Mutations in a minibinder against creatininase

The target was creatininase from the Terrabacteria group.

Target sequence: MKALDIHGRHAESAFRNAAFAVVPLGSFEYHGPHSPLGTDFFLAQGFAGLIDPGLKPLVYPAIPYTACPGKTGDYPGTISIDPAVFHRYLSDVLEGICRSGFRRIVLLNAHDGNIGASRTVAEEVTSRWKDASFLLINWWQLAAADAPEKLGFFQGTTGRGHGGPYEMSAVKAFRPDLVHVSEEDAELTPPPPLSPMPYVLVEGTPEGWAGYTGHIRQTSLQAGDWIVGEVTANMNALIANWLGRPAP

Starting minibinder sequence: MSEREKKIAEIIKDFTTMMAGLIEMIKKAKEQKEEGEISAEEAEKYIKDLEKRMESAVKEFKEKLKKVL

This is the structural model for those sequences.
């Protein structure tokens, strides 16, 4: 059920009948010349729409304006909300959802820059709503990093990265009309990773960076259909398991 | 399980993963039409595209199996 569609006379009963709330988190951010500015919005909204209705989600509208101050902040079309403003905005949204009676909330994230804010805000909200449970989901982590390459969709790359073929194949599966790699689009090669082990690296915009990772010609509808299927199955299994846990 | 059997199992899993996702997107498009979120024309065009992608997945599946069998 969509939160925007609920009539005020039915609001209390609709919120009681839902098992959990879903807040999709996007961005308005440059992802390369081949990509729509709404990439993260379409992914957040698209995957939220594929949550099993039998789990009884109530889906709030996807948040389109988030914090993108770093690498992409100065690229064409990026709208970056001040991170402190976004933190307060998200806090007020989640507070309002708790006041509506929800104690189980999914943050369905499609933008890397939302990870820190969503984690911090969710923890702060639990300090005021101690019976609340937040499940933070980054959509791209719900398929094994190397699975598309092992299945032959991508060659010599996992396809991960900003505007890369993993992300853009998923967008193409939802919106094939909005993903167009042209012959004129630069084919970029990302720098090698620092380590095979996990890490977090935060840097400013590299000099001369084109605003996207590369390997963009490996974007394909077939890869996207696989990615959407795999991510959706794992997302619904994760949510079902979380709903089966005792309440806090 | 033999190398061939493992490869066949992967081909089947890959195919069913793609088909399940396409089916859920068709169900979502029909729901959006019934709720008035999209027009009947928009829904028909989108579902026709999804069905064409299902046909392509079937063709790819048969070709991958042929190479292993």
């Amino acid at each position: 059920m969509k939160a925007l569609d609920i009539h005020g006379r039915h609001a209390e009963s609709a919120f009681r009948n839902a098992a959990f709330a879903v807040v999709p988190l996007g961005s308005f951010e440059y992802h390369g010349p081949h990509s729509p500015l709404g990439t993260d919005f379409f992914l957040a909204q698209g995957f939220a729409g594929l949550i099993d209705p039998g789990l009884k989600p109530l889906v709030y509208p996807a948040i389109p304006y988030t914090a993108c101050p770093g690498k992409t902040g100065d690229y064409p079309g990026t709208i970056s909300i001040d991170p402190a403003v976004f933190h307060r905005y998200l806090s007020d949204v989640l507070e309002g959802i708790c006041r509506s009676g929800f104690r189980r909330i999914v943050l369905l994230n499609a933008h890397d820059g939302n990870i820190g804010a969503s984690r911090t805000v969710a923890e702060e909200v639990t300090s005021r709503w101690k019976d609340a449970s937040f499940l933070l989901i980054n959509w791209w982590q719900l398929a094994a990093a190397d699975a598309p390459e092992k299945l032959g969709f991508f060659q010599g790359t996992t396809g991960r990265g900003h505007g890369g073929p993993y992300e853009m194949s998923a967008v193409k599966a939802f919106r094939p009309d909005l993903v167009h790699v042209s012959e004129e689009d630069a084919e970029l090669t990302p720098p090698p990773p620092l380590s095979p082990m996990p890490y977090v690296l935060v840097e400013g915009t590299p000099e001369g960076w084109a605003g996207y990772t590369g390997h963009i010609r490996q974007t394909s509808l077939q890869a996207g259909d696989w990615i959407v299927g795999e991510v959706t199955a794992n997302m619904n299994a994760l949510i079902a398991n979380w709903l089966g846990r005792p309440a806090p | 399980m033999s190398e061939r059997e493992k490869k066949i199992a992967e081909i089947i899993k890959d195919f069913t993963t793609m088909m399940a996702g396409l089916i859920e997107m068709i169900k979502k498009a029909k729901e959006q039409k019934e709720e008035g979120e999209i027009s009947a024309e928009e829904a028909e065009k989108y579902i026709k595209d999804l069905e064409k992608r299902m046909e392509s997945a079937v063709k790819e599946f048969k070709e991958k199996l042929k190479k292993v069998l």

All structures and effects on binding described here were computed, and none was measured.

Round 1 changed lysine 67 to glutamate in the binder's second helix, where the lysine had no lasting contact with the target. The mutation was computed to be unfavorable, so the starting design remained the parent, the best design so far and the basis for the next round. Glu67 made no lasting contact either, and the interface offered no explanation for the loss.

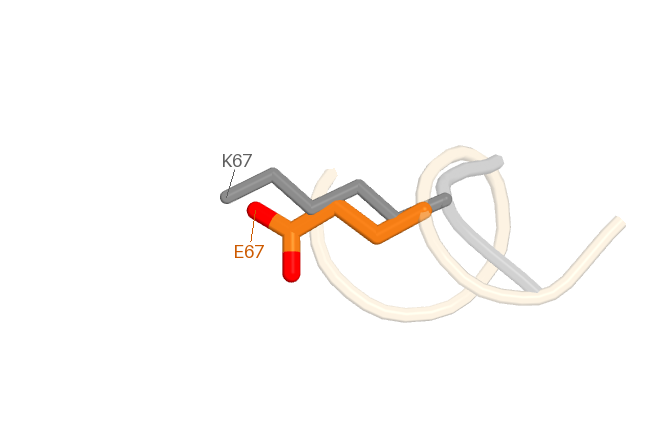
Lysine 67 to glutamate, with the old side chain gray and the new one orange; target residues, blue in close-ups, are too distant to appear here. Here and below, any dashes link polar atoms that lie close in one sampled model; only those that persist from model to model count as bonds in the text.

Round 2 changed glutamate 24 to alanine in the first helix, where the glutamate only grazed the target's Leu50. Predicted affinity rose sharply, and the variant became the parent. Ala24 also just grazed Leu50, but the neighboring binder residue, Met25, now packed against the target's Val228. Removing a longer, charged side chain from beside a leucine probably let the helix settle better onto this nonpolar patch.

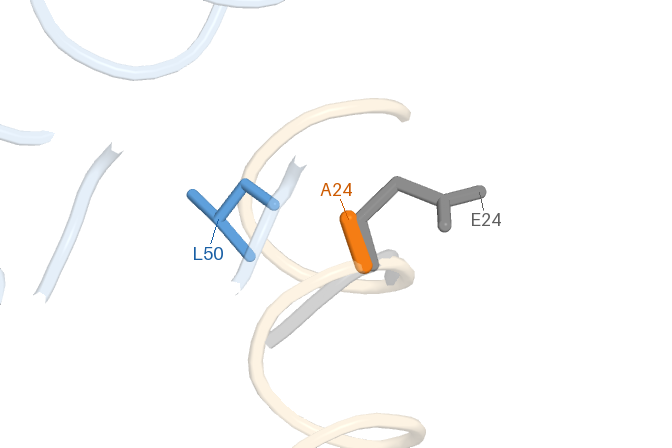
Glutamate 24 to alanine, beside the target's Leu50.

In round 3, methionine 18, a first-helix residue lying against the target's Asp225 and Trp226, was changed to histidine. This was expected to hurt binding considerably and was dropped. His18 kept the contact with Asp225 but lost Trp226. Elsewhere, binder Arg53 gained packing against Asp225, and binder Lys28 came near the target's similarly charged Lys2. A rigid, polar ring was probably a poor substitute for a nonpolar chain against the tryptophan.

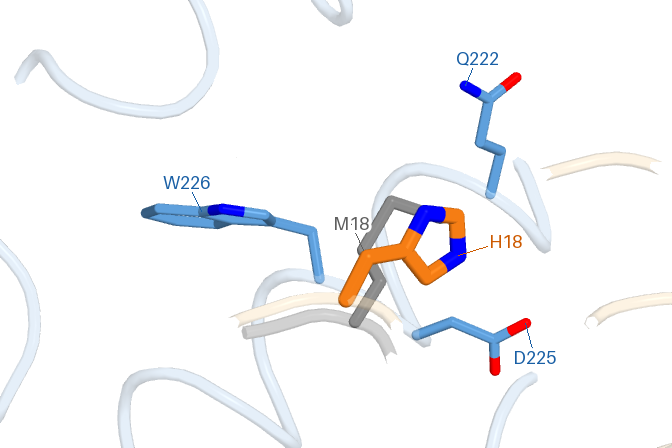
Methionine 18 to histidine, with the target's Gln222, Asp225 and Trp226.

Round 4 changed arginine 53 to glutamine. From the second helix, the arginine formed a hydrogen bond to the target's backbone at Ala173, rested against its Leu221 and made a salt bridge with its Asp225. Predicted affinity fell steeply, and the parent was kept. The variant could not be placed reliably on the target. Glutamine, being shorter and neutral, could not supply the salt bridge and probably lacked the reach for the other interactions.

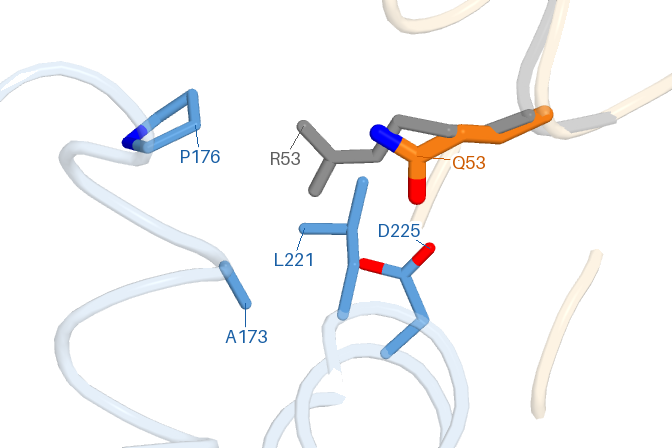
Arginine 53 to glutamine, overlaid on the parent's pose, with the target's Ala173, Pro176, Leu221 and Asp225.

Round 5 changed leucine 22 to phenylalanine at a first-helix position that packed against the target's Asp225. The mutation was computed to be unfavorable and was not retained. Phe22 still met Asp225, but binder Thr17 lost the target's Trp226 and binder Met25 lost its Val228. The binder's Asp14 and Lys28 also came near like charges on the target, Glu230 and Lys2 respectively. The bulky ring may have shifted the whole helix.

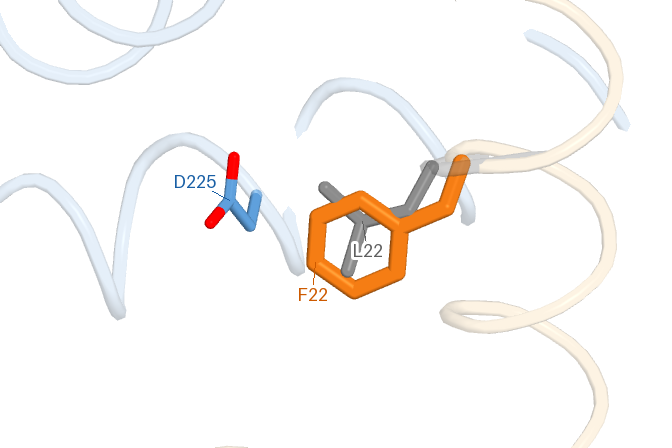
Leucine 22 to phenylalanine, next to the target's Asp225.

Round 6 combined two first-helix mutations, isoleucine 12 to threonine and methionine 18 to isoleucine. Ile12 had no persistent target contact, while Met18 lay against the target's Asp225 and Trp226. Together they were expected to help, and both passed into the new parent. Thr12 stayed off the interface, and Ile18 kept the methionine's partners. A less flexible nonpolar side chain might have made that packing easier to hold, but neither mutation was tested alone, so the credit could not be assigned.

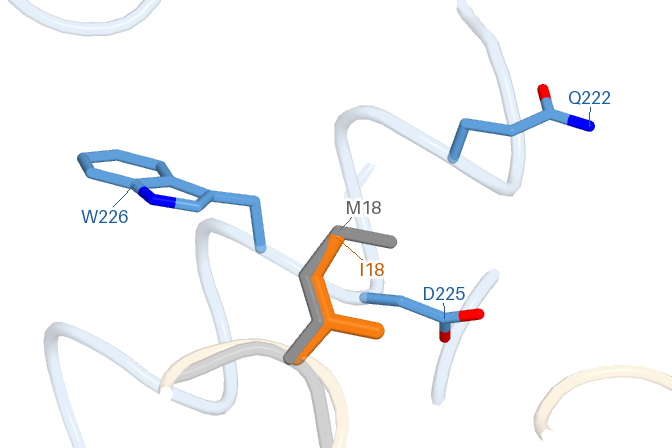
Methionine 18 to isoleucine, with the target's Gln222, Asp225 and Trp226.

The mutation in round 7 was threonine 17 to tyrosine. This first-helix threonine sat against the target's Trp226, Gly229 and Glu230. A large fall in predicted affinity left the parent in place. Tyr17 touched the target's Glu230 and Ala233 but no longer Trp226 or Gly229, and binder Leu22 came off the target's Asp225. A glycine lets a neighboring helix approach closely, so the space there probably suited threonine and could not hold an aromatic ring.

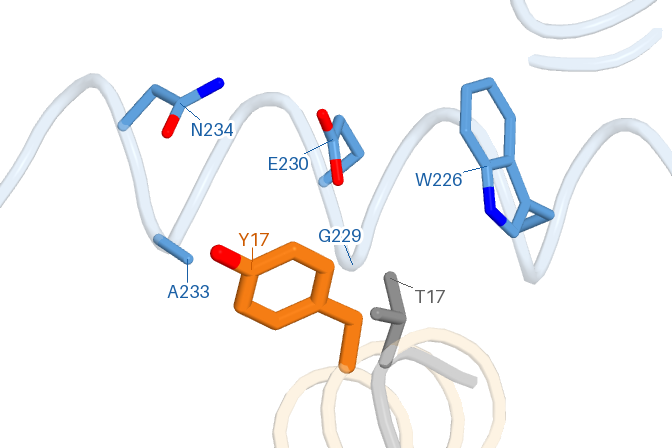
Threonine 17 to tyrosine, among the target's Trp226, Gly229, Glu230, Ala233 and Asn234.

Round 8 paired leucine 22 to methionine with tyrosine 46 to phenylalanine. Leu22 rested on the target's Asp225, and Tyr46, in the second helix, brushed its Ala173 and Phe174. The pair was computed to be strongly unfavorable and was discarded. Met22 kept the Asp225 contact, and Phe46 lightly touched the same residues as before plus the target's Pro176. Binder Arg53, however, lost its packing against Ala173. That disturbance may have mattered, though either mutation could have caused it.

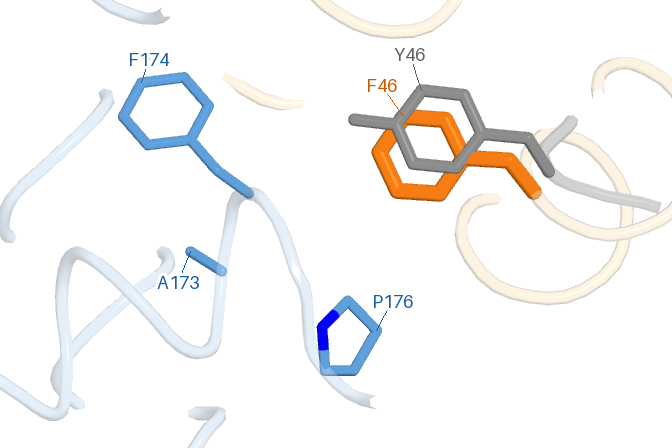
Tyrosine 46 to phenylalanine, near the target's Ala173, Phe174 and Pro176.

Round 9 changed leucine 22 to asparagine and glutamate 60 to asparagine. The leucine packed against the target's Asp225, while the second-helix glutamate just reached its Gln222. Predicted affinity fell markedly, and neither mutation was kept. Asn22 only skimmed Asp225, Asn60 remained in marginal contact with Gln222, and binder Arg53 again lost its packing on the target's Ala173. Poorer packing by the small, polar Asn22 was a plausible cause, but its effect could not be separated from that of Asn60.

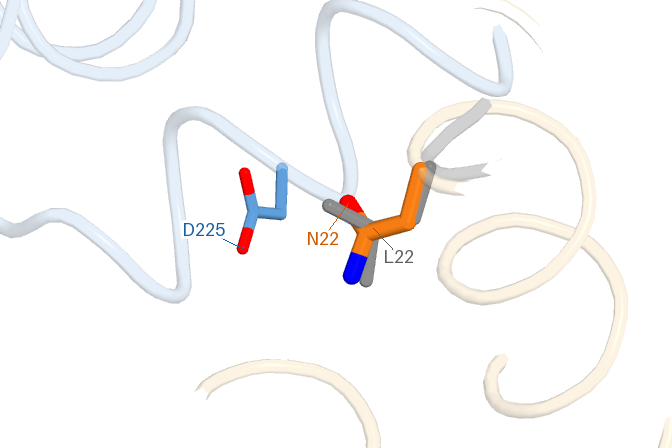
Leucine 22 to asparagine, beside the target's Asp225.

Round 10 changed alanine 24 to isoleucine, where the alanine made only glancing contact with the target's Leu50. This was expected to hurt a great deal, so alanine stayed. Ile24 packed against Leu50, but binder Met25 lost the target's Val228. Since both glutamate and isoleucine fared much worse than alanine, small size seemed to matter more here than nonpolar surface, probably because it let Met25 reach Val228.

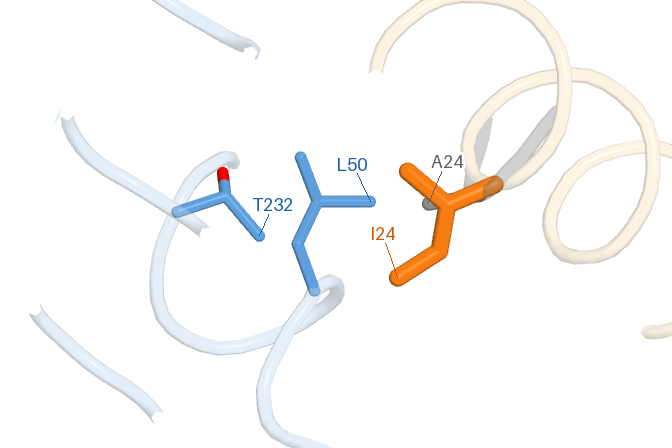
Alanine 24 to isoleucine, with the target's Leu50 and Thr232.

In round 11, aspartate 14, which lay in the first helix against the target's Leu151, was changed to methionine. Predicted affinity rose, and this design became the parent. Met14 kept Leu151 and also reached the target's Phe153. A long, nonpolar side chain probably matched these hydrophobic residues better than a carboxylate, which is costly to remove from water.

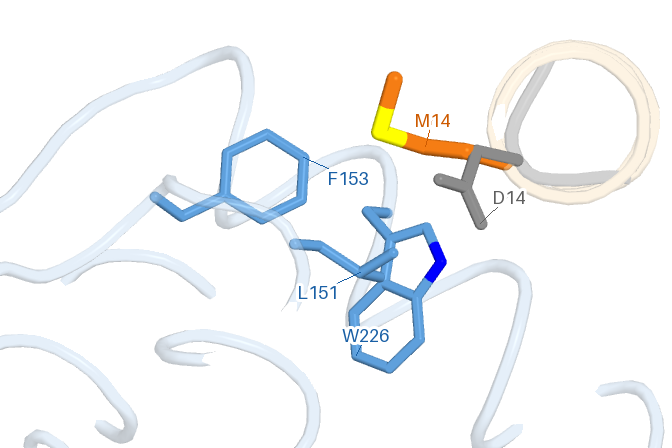
Aspartate 14 to methionine, with the target's Leu151, Phe153 and Trp226.

Round 12 changed leucine 22 to arginine at the contact with the target's Asp225. The result was computed to be highly unfavorable, and the parent stood. Arg22 packed against Asp225 and formed a salt bridge with it, but binder Ile18 lost that aspartate, and binder Glu37 came near the target's similarly charged Asp5. The new ion pair apparently did not repay the disturbed packing, perhaps because Asp225 already had a partner in binder Arg53.

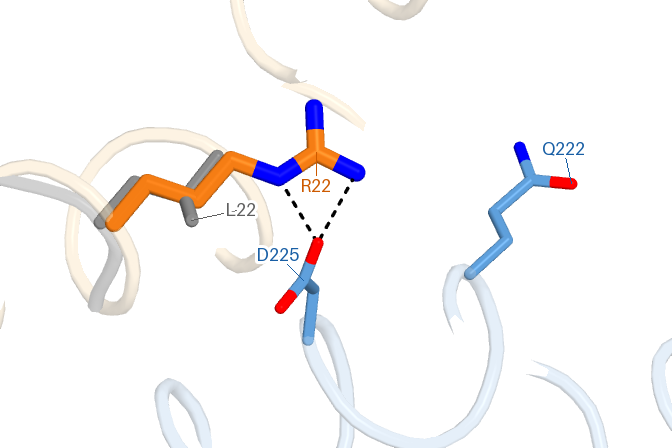
Leucine 22 to arginine, near the target's Gln222 and Asp225.

Round 13 made adjacent first-helix mutations, lysine 27 to arginine and lysine 28 to histidine. Lys27 had no stable target contact, and Lys28 lay against the target's Gly49. Predicted affinity was about unchanged, and the parent was retained. Arg27 grazed the target's Pro53, while His28 kept the packing on Gly49 and added a hydrogen bond to its backbone. These additions seemed to be worth little.

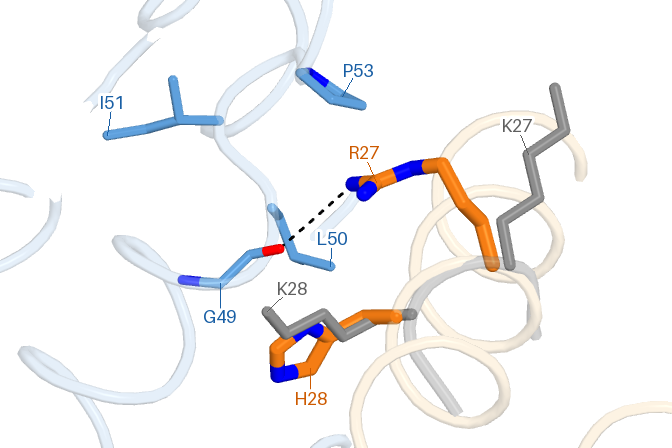
Lysine 27 to arginine and lysine 28 to histidine, with the target's Gly49, Leu50, Ile51 and Pro53.

Round 14 changed arginine 4 to glutamine early in the first helix, where the arginine had no regular partner on the target. The mutation was computed to be roughly neutral and was not carried forward. Gln4 found no partner either, consistent with a position outside the interface.

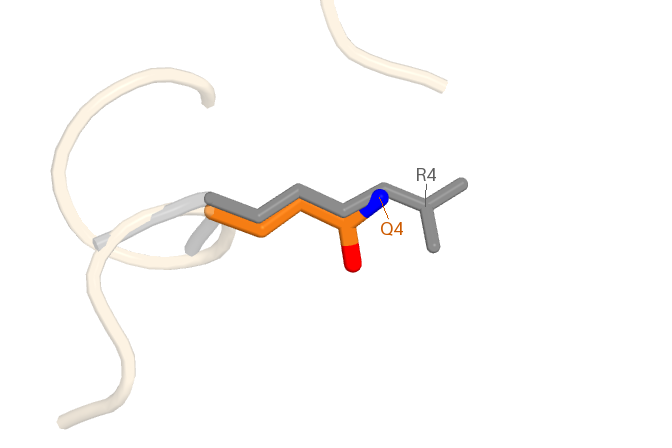
Arginine 4 to glutamine, with no target residue near enough to show.

Round 15 tested lysine 27 to arginine alone, replacing a side chain with no sustained target contact. Predicted affinity held about level, and the parent stayed. This time Arg27 made no sustained contact, and exchanging one positive residue for another probably changed little for the target.

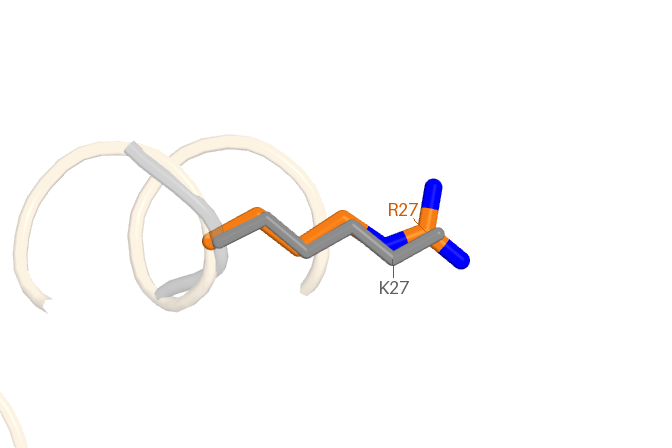
Lysine 27 to arginine, with no target residue close enough to draw.

Round 16 tested lysine 28 to histidine alone, at the contact with the target's Gly49. It was expected neither to help nor to hurt appreciably, and was left out. His28 again packed against Gly49 and hydrogen-bonded to its backbone, while binder Met14 lost the target's Leu151. The new bond may simply have replaced one to water, which would also fit round 13.

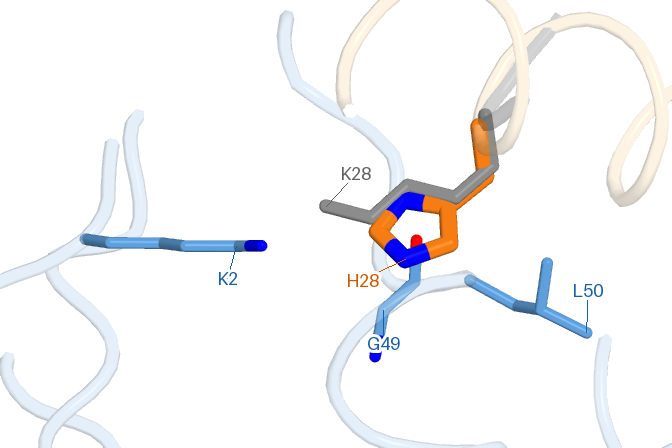
Lysine 28 to histidine, with the target's Lys2, Gly49 and Leu50.

Round 17 changed arginine 53 to threonine. The arginine packed against the target's Ala173 and Leu221, hydrogen-bonded to the Ala173 backbone and paired with the target's Asp225. Predicted affinity fell far below that of the parent, which was kept. As with glutamine, no dependable bound arrangement emerged. Both results suggested that arginine's length and positive charge anchored the binder.

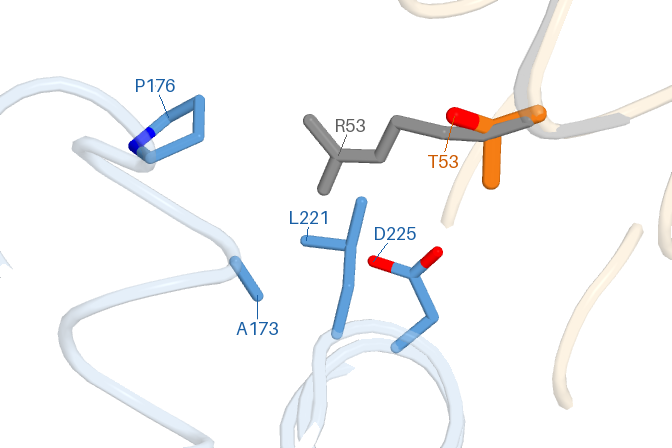
Arginine 53 to threonine, overlaid on the parent's pose, with the target's Ala173, Pro176, Leu221 and Asp225.

Round 18 changed lysine 52 to arginine in the second helix, where the lysine did not consistently touch the target. The computed effect was negligible, and the parent remained. Arg52 likewise made no consistent contact, so this conservative exchange probably left the interface undisturbed.

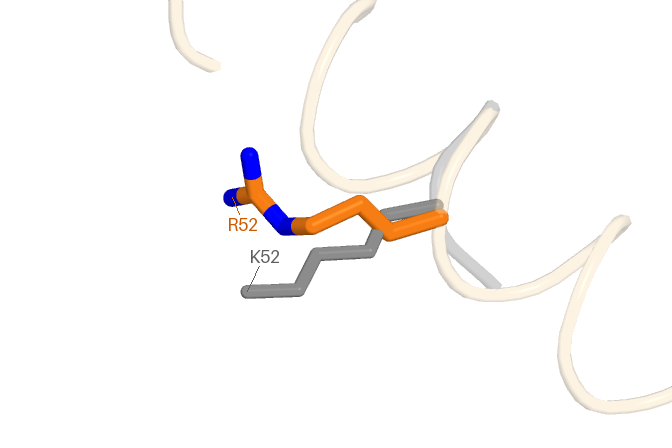
Lysine 52 to arginine, with no target residue near enough to appear.

The best design overall came from round 11, and its predicted affinity was far above that of the start. It carried isoleucine 12 to threonine, aspartate 14 to methionine, methionine 18 to isoleucine and glutamate 24 to alanine, and its interface was modelled with confidence.

Final sequence: MSEREKKIAEITKMFTTIMAGLIAMIKKAKEQKEEGEISAEEAEKYIKDLEKRMESAVKEFKEKLKKVL

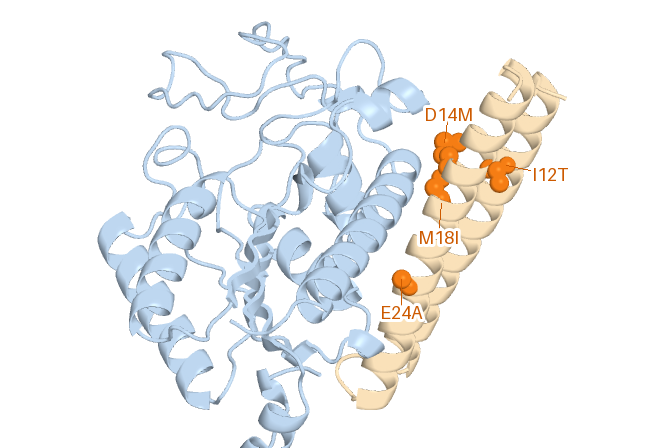
The final complex, with the target pale blue, the binder pale orange and the side chains that differ from the start as orange spheres.

Against this target, the predictions favored a binder with arginine at position 53, linking the target's Ala173 backbone, Leu221 and Asp225, and a closely fitted, mostly nonpolar face on the first helix. That face placed methionine at 14 against the target's Leu151 and Phe153, a compact threonine at 17 over its Trp226, Gly229 and Glu230, an aliphatic residue such as isoleucine at 18 against its Asp225 and Trp226, and leucine at 22 on its Asp225. A small alanine was preferred at 24, beside a Met25 that reached the target's Leu50, Phe174 and Val228. The binder's Glu10 also touched the target's Leu151, and its Glu37 formed a salt bridge with the target's Lys2, but like Met25 these were never varied.

The predictions argued against shorter, neutral residues at binder position 53, bulk at 17 or 24, and a polar ring at 18. Every variant that replaced Leu22 also fared worse, though some carried a second mutation. The substitutions tried at 4, 27, 28 and 52 made little difference, while glutamate at 67 was disfavored for no evident reason. An added salt bridge or hydrogen bond was not enough to raise predicted affinity, and the gains came from mutations that preserved or extended the existing packing.